# Tuning a helical minibinder against a NifX family protein

The target is a putative Fe-Mo cluster-binding NifX family protein from Spirochaetaceae: MNIAFCSTGCDLNSSVDERFGRTTNFLIYKTETGETTCIENRARTAKGGAGALAVQQLVDNNVSVIIAPEVGPQAMDALKKFNITAYNQQGASTVKEALDLWKEEKLSLIEEPGNKGLHKA

The starting binder has 66 residues: SSEEEEREEVEFMVDDLIDEREEYEREGKLNKRKFRDFVLWFMERYPEVMSERDKRRLERLLEELQ

Predicted structure:
């Protein structure tokens, strides 16, 4: 399966980003191979709807799981529609740390948006 | 007005979706079925504020993704 992380850089030692819709990169880890793919998040500079547009990129890259900070209502609607499971990155500092916590089943599911208005995530 | 702001936001999102399709095609990374499904979800979510011009642009995009 493909697991995506909100990342400031393109490797596992990169810091997690504190934003979902406007994260700098999505780092995608393939569990079958241990390989990573880095995609620059084109939604980062969107004038509106960054959260939903970010989810479009996850859908197009066959992402099943996203490890993220809080997400907005539009992003949550899209994640649910496209069957992408979201976990909170919590106190992880690096992508590697977030990955390890996920593998240990220590991350909490994100089941509700952190912002209820029509706003960017 | 908040309706006007939402209309402008949707206009930007339509432009971005069209540009994203072209960029993915240029990169050889376009998943036509998944992108089409996302565009369909987007059109169902914003029907009242989307202009007729943008609806036609996305309908054309959907035809191109089949």
């Amino acid at each position: 399966m493909n697991i995506a992380f909100c990342s400031t850089g393109c490797d596992l030692n990169s810091s997690v980003d504190e934003r979902f819709g406007r994260t700098t990169n999505f780092l995608i880890y393939k569990t079958e191979t241990g390989e990573t793919t880095c995609i620059e998040n084109r939604a980062r500079t969107a004038k509106g709807g960054a959260g939903a547009l970010a989810v479009q990129q996850l859908v197009d890259n066959n992402v099943s799981v996203i490890i993220a900070p809080e997400v907005g209502p539009q992003a949550m609607d899209a994640l649910k529609k496209f069957n992408i499971t979201a976990y909170n990155q919590q106190g992880a500092s690096t992508v590697k740390e977030a990955l390890d916590l996920w593998k240990e089943e220590k991350l909490s599911l994100i089941e509700e948006p952190g912002n209820k208005g029509l706003h960017k995530a | 007005s908040s309706e006007e702001e939402e209309r402008e936001e949707v206009e930007f999102m339509v432009d971005d979706l069209i540009d994203e399709r072209e960029e993915y095609e240029r990169e050889g990374k376009l998943n036509k079925r998944k992108f089409r499904d996302f565009v369909l979800w987007f059109m169902e979510r914003y029907p009242e504020v989307m202009s007729e011009r943008d609806k036609r642009r996305l309908e054309r995009l959907l035809e191109e993704l089949q």

The binder's first helix lies along a target loop, Arg42 to Gly49, and reaches the helical Leu53. Its second helix meets a helical surface that includes the target's Gln56, Val59, Gln74, Asp77 and Phe82. All structures and outcomes here are computed, not measured.

Each mutant is built on the best design so far, the working design, and compared with it. Mutations always refer to the binder.

## 1. p.Glu20Asp + p.Phe38His

Glu20 forms a salt bridge with the target's Arg42, while Phe38 rests against its Gln56 and Phe82. The pair is predicted to impair binding severely. No reliable pose emerges, so a shorter acid and a more polar ring remain equally suspect.

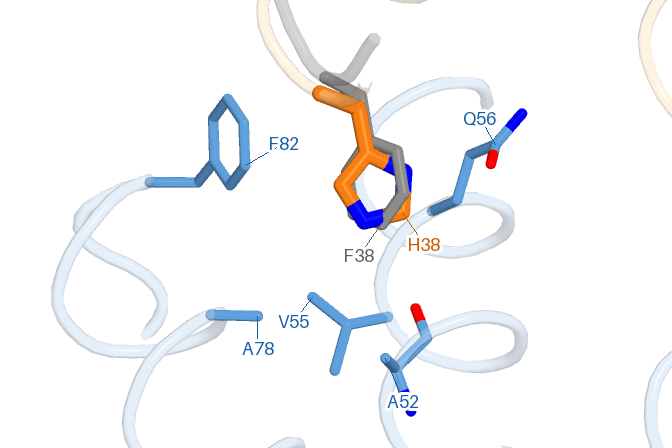
The p.Phe38His site near target Gln56 and Phe82, with the old side chain gray, the new one orange and target residues blue. Here and below, any dashes link polar atoms that lie close in one sampled model; the text goes by what most predictions agree on, which may be fewer bonds.

## 2. p.Phe38Tyr

This time Phe38, the neighbor of target Gln56 and Phe82, changes alone. The prediction flags a loss of affinity. Tyrosine keeps both contacts and hydrogen-bonds to the backbone of target Ala52, but that may not repay the cost of burying a hydroxyl.

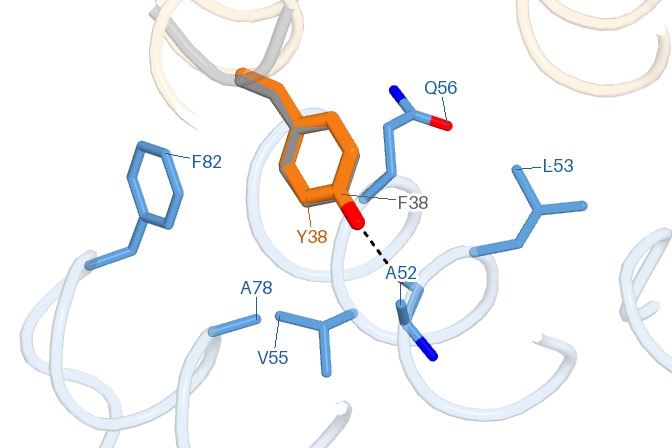
p.Phe38Tyr among target Ala52, Gln56 and Phe82.

## 3. p.Asp19Arg

Asp19, on the first helix, has no steady contact with the target. This mutant is predicted to outperform the working design and replaces it. Arginine finds no steady partner either, though it may ease repulsion along a very acidic helix.

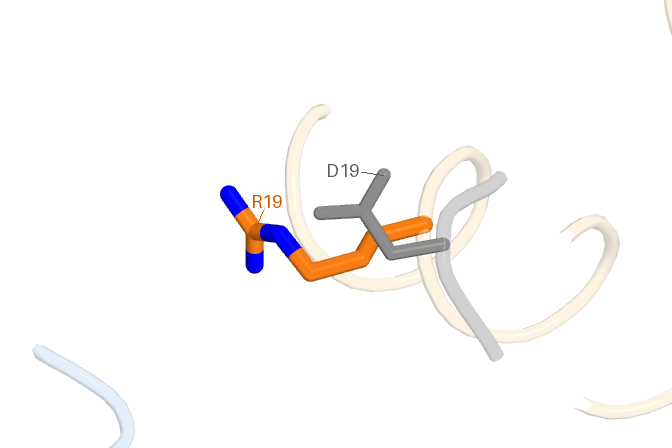
p.Asp19Arg, with no target residue close enough to draw.

## 4. p.Tyr24Thr + p.Lys34Ala

Tyr24 leans on target Gln56 and Asp60; Lys34 touches target Val59 and hydrogen-bonds to Asn62. With both mutations, the binder is expected to bind more strongly, and both stay.

Thr24 only grazes Arg42 and Asp60, and Ala34 retains Val59. Meanwhile, the binder's Asn31 settles against Asp60 and hydrogen-bonds to its backbone. Smaller side chains may let this loop approach, though neither mutation can be credited alone.

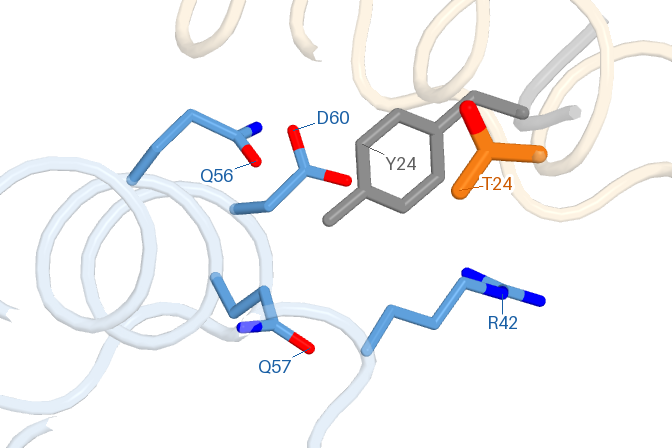
p.Tyr24Thr near target Arg42, Gln56 and Asp60.

## 5. p.Phe12Asp

Phe12 lies against the target's Lys47. The mutant is modelled as a far worse binder. Aspartate still touches Lys47 but forms no salt bridge, suggesting that a broad ring against the lysine's carbon chain is worth more than an opposite charge.

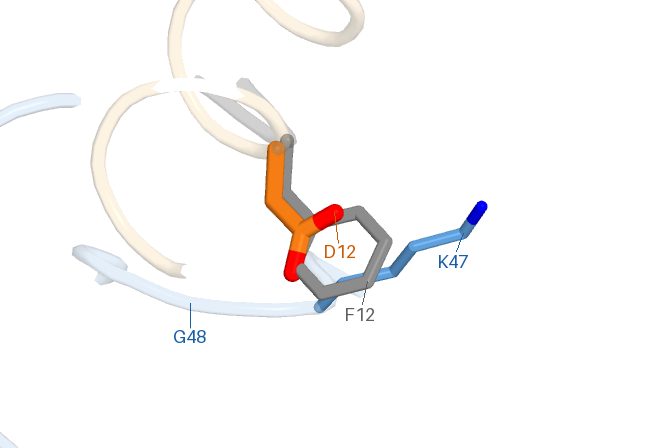
p.Phe12Asp beside target Lys47 and Gly48.

## 6. p.Asp16Leu

Asp16 touches the target's Leu53. Leucine here is expected to weaken binding a great deal. It keeps that contact, which looks like a good hydrophobic match, but the nearby loop backbone may need a polar partner.

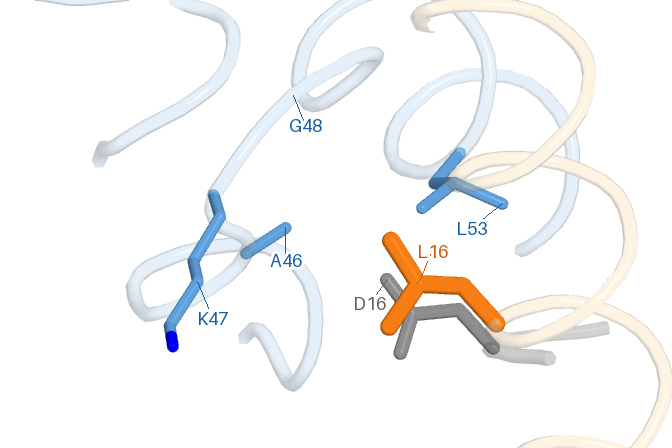
p.Asp16Leu near target Ala46, Lys47 and Leu53.

## 7. p.Asn31Phe

Asn31 sits against target Asp60 and hydrogen-bonds to its backbone. The prediction points to lower affinity. Phenylalanine still touches Asp60 but cannot supply the side-chain hydrogen bond, a likely reason for the loss.

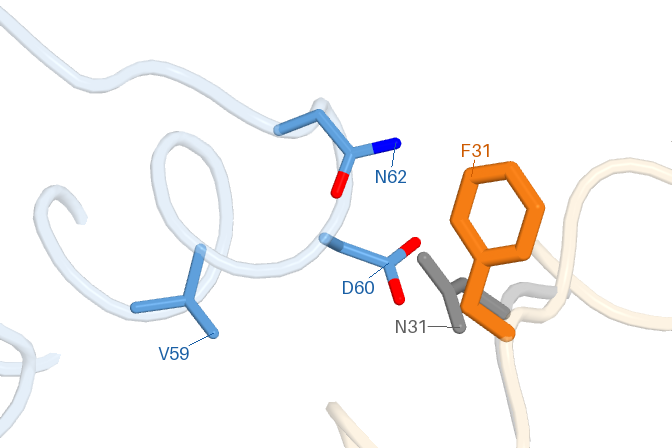
p.Asn31Phe near target Val59, Asp60 and Asn62.

## 8. p.Glu20Ser + p.Phe38Leu

Glu20 still pairs with target Arg42, and Phe38 with Gln56 and Phe82. This mutant is predicted to fall far below the working design, with no dependable pose. Removing both a salt bridge and an aromatic ring may leave too little anchorage, but their effects cannot be separated.

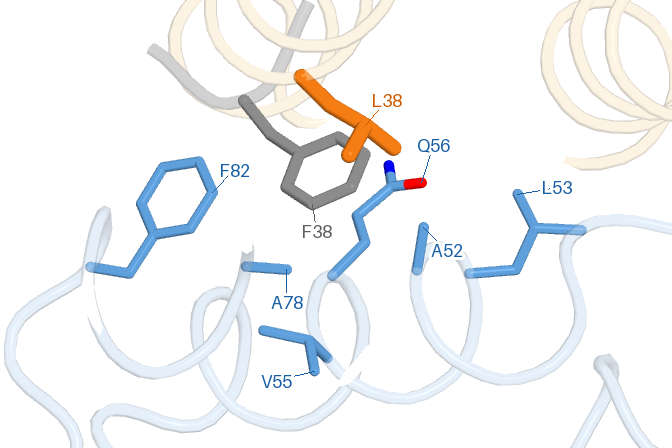
p.Phe38Leu among target Ala52, Gln56 and Phe82.

## 9. p.Glu20Asp + p.Asn31Asp + p.Ala34Glu + p.Tyr46Phe

The original residues meet target Arg42, Asp60, Val59 and Gln74, respectively, with Tyr46 making a hydrogen bond. The mutant is expected to bind much less strongly, and its placement is uncertain. New acids near Asp60 could be repelled, although the shortened side chain at 20 and missing hydroxyl at 46 could also matter.

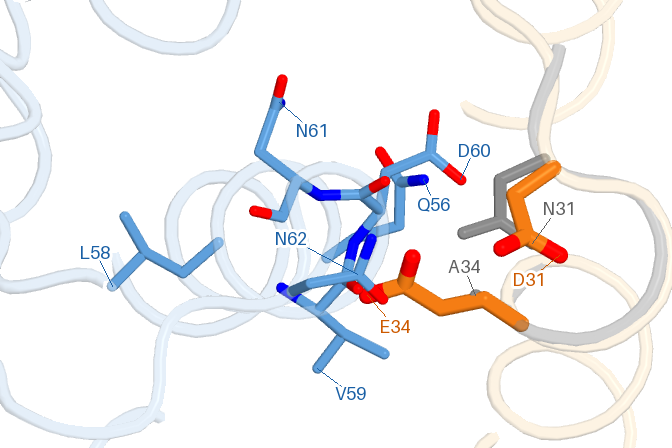
p.Ala34Glu + p.Asn31Asp, laid onto the earlier design's pose, near target Val59, Asp60 and Asn62.

## 10. p.Phe35Trp

Phe35 rests on the target's Gln56. The computed result is a much poorer binder. Tryptophan keeps Gln56 and adds a hydrogen bond to Asp60, but the binder's Asn31 loses its hold on that residue. In this setting, the larger ring seems to displace a more useful interaction.

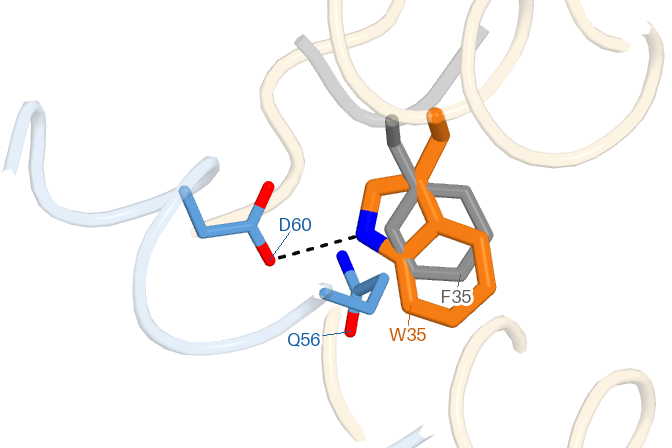
p.Phe35Trp beside target Gln56 and Asp60.

## 11. p.Glu20Met

Glu20 lies against target Arg42 and forms a salt bridge with it. Methionine is predicted to improve binding, and it joins the working design.

It keeps touching Arg42 and also reaches Ala43, Leu53 and Gln57. The binder's Asp16 now touches Ala46 and hydrogen-bonds to the Lys47 backbone, while its Arg19 bonds to the Arg42 backbone. A long, flexible, nonpolar side chain apparently seats the helix better than the salt bridge did.

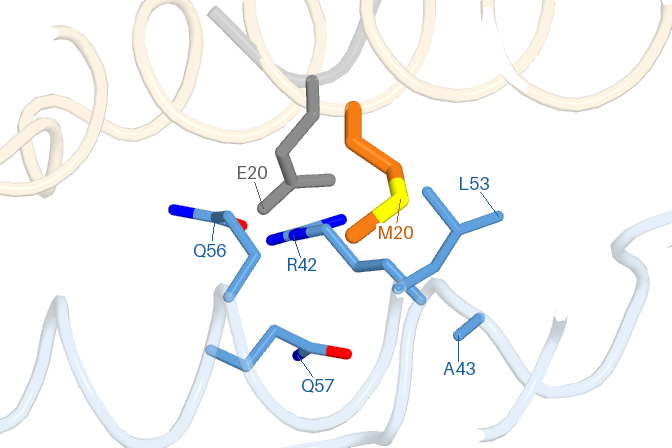
p.Glu20Met among target Arg42, Ala43, Leu53 and Gln57.

## 12. p.Glu6Arg + p.Arg21Phe + p.Phe35Trp + p.Asp37Ala

Glu6 and Arg21 have no steady target contacts, Phe35 rests on target Gln56, and Asp37 just brushes Phe82. The prediction signals an affinity gain, so all four carry forward.

The replacements make much the same contacts. Trp35 now leaves Asp60 to the binder's Asn31, which gains a hydrogen bond through its own backbone, while Asp16 loses touch with Leu53. Tryptophan's effect seems to depend on its surroundings, but no single mutation can claim the gain.

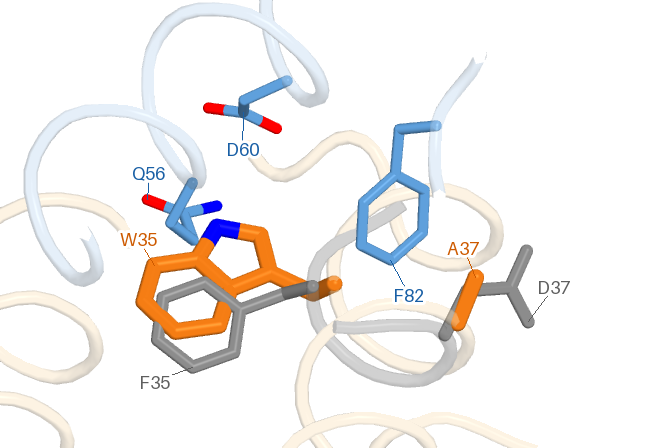
p.Phe35Trp + p.Asp37Ala near target Gln56, Asp60 and Phe82.

## 13. p.Glu9Gln + p.Tyr46Asp

Glu9 touches target Gly48 and hydrogen-bonds to the Gly49 backbone; both it and Tyr46 bond to Gln74. The mutant is predicted to perform on par with the working design and is not kept. Gln9 only skims those residues and Asp46 has no steady partner, so these contacts may contribute little.

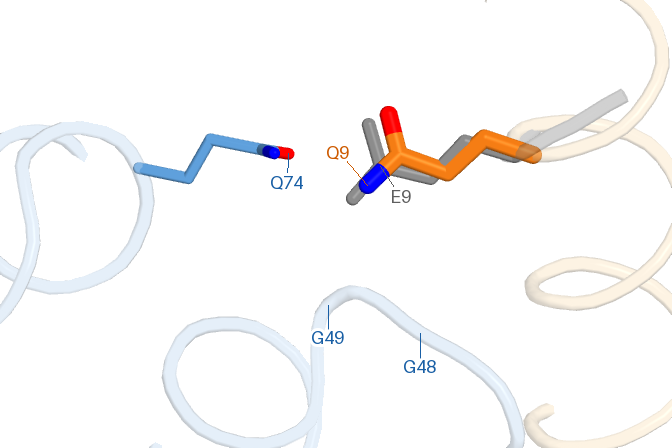
p.Glu9Gln near target Gly48, Gly49 and Gln74.

## 14. p.Pro47Arg

The binder's Pro47 sits in a loop with no steady target contact. With arginine there, modelled binding is stronger, and the mutation is kept. Arg47 has no steady partner either, and Glu9 loses its bond to target Gln74, so the contacts do not explain the gain.

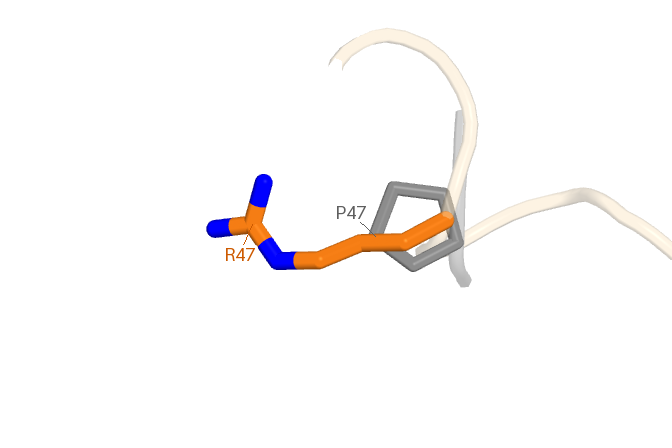
p.Pro47Arg, with no target residue near enough to show.

## 15. p.Phe12Tyr

Phe12 still rests on target Lys47. This is predicted to be a neutral change, and phenylalanine stays. Tyrosine makes the same contact, consistent with the ring being what matters.

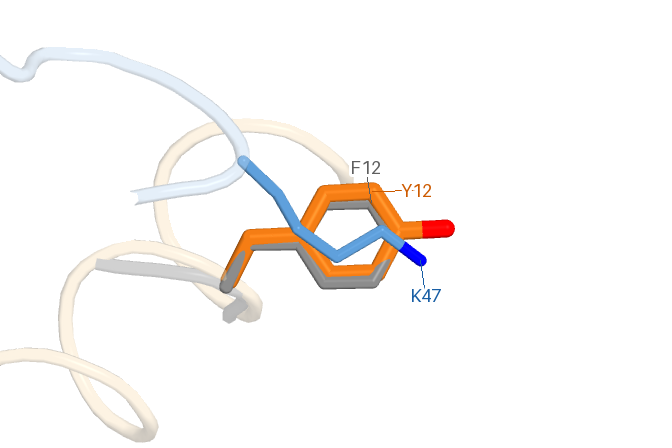
p.Phe12Tyr beside target Lys47.

## 16. p.Phe12Ile + p.Met13Tyr + p.Ala34Val + p.Phe42Gln

Phe12 meets target Lys47, Met13 meets Gly49 and Leu53, Ala34 meets Val59, and Phe42 grazes Leu53. Together, the mutations are expected to damage binding badly.

The first three positions keep their partners, Val34 adds Asp60, and the binder's Phe38 reaches Ala52. However, Gln42 has no steady contact, Glu9 leaves the glycines, and Asn31 loses a bond to the Asp60 backbone. Losing the ring at 12 or crowding at 13 could be responsible, though neither is isolated.

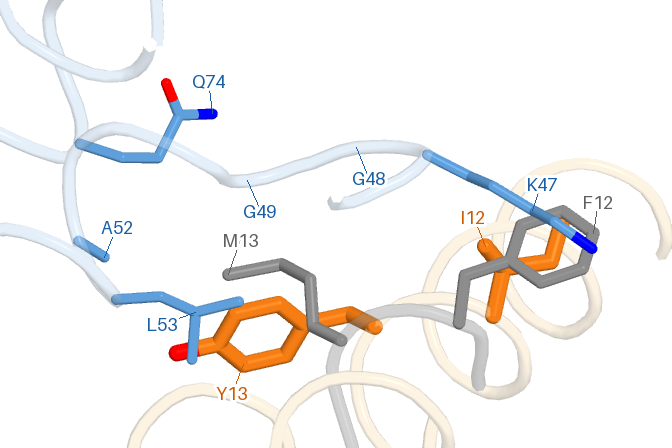
p.Met13Tyr + p.Phe12Ile near target Lys47, Gly49 and Leu53.

## 17. p.Ala34Leu

Ala34 touches target Val59. Predicted affinity is about unchanged, so alanine stays. Leucine also reaches Asp60, but Asn31 loses its bond to that residue's backbone, and the two effects may cancel.

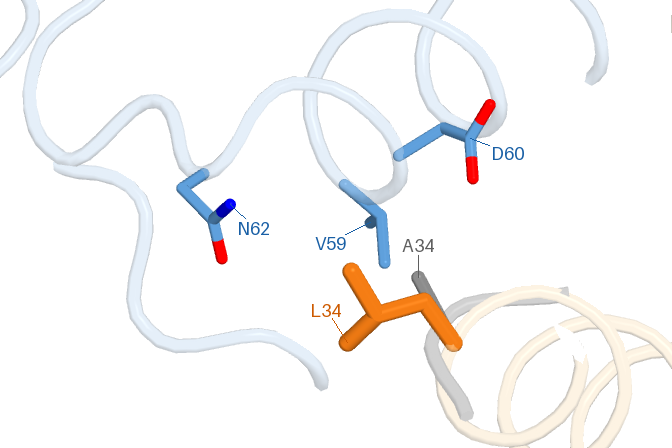
p.Ala34Leu near target Val59, Asp60 and Asn62.

## What this target wants

The best design is mutant 14, which has a confidently modelled interface and is predicted to bind far better than the start. It carries p.Glu6Arg + p.Asp19Arg + p.Glu20Met + p.Arg21Phe + p.Tyr24Thr + p.Lys34Ala + p.Phe35Trp + p.Asp37Ala + p.Pro47Arg.

Its sequence is: SSEEERREEVEFMVDDLIRMFEETEREGKLNKRAWRAFVLWFMERYREVMSERDKRRLERLLEELQ

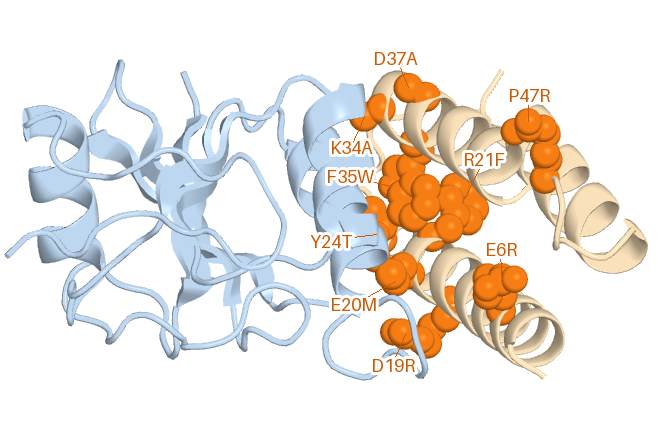
The final complex, with the target pale blue, the binder pale orange and side chains that differ from the start as orange spheres.

On the binder's first helix, the predictions favor an aromatic ring at 12 against target Lys47, aspartate at 16 beside the loop backbone, and methionine at 20 between Arg42 and Leu53. Met13 and Leu17 also cover Leu53, while Glu23 and Glu27 supply salt bridges to Arg42, though none of these is tested alone. Arginine is favored at 19 and, for unclear reasons, at 47.

Farther along, they favor Asn31 bonding to the target's Asp60 backbone, with the small Thr24 and Ala34 nearby, and phenylalanine at 38 against Val55, Gln56 and Phe82. Trp41 on target Ala78 and Phe82, and Arg45 paired with Asp77, persist but are never varied.

The predictions argue against aspartate at 12, leucine at 16, phenylalanine at 31 and tyrosine at 38. Bulk at 35 seems to suit only designs that leave Asn31 in place, and even a new hydrogen bond can accompany weaker predicted binding.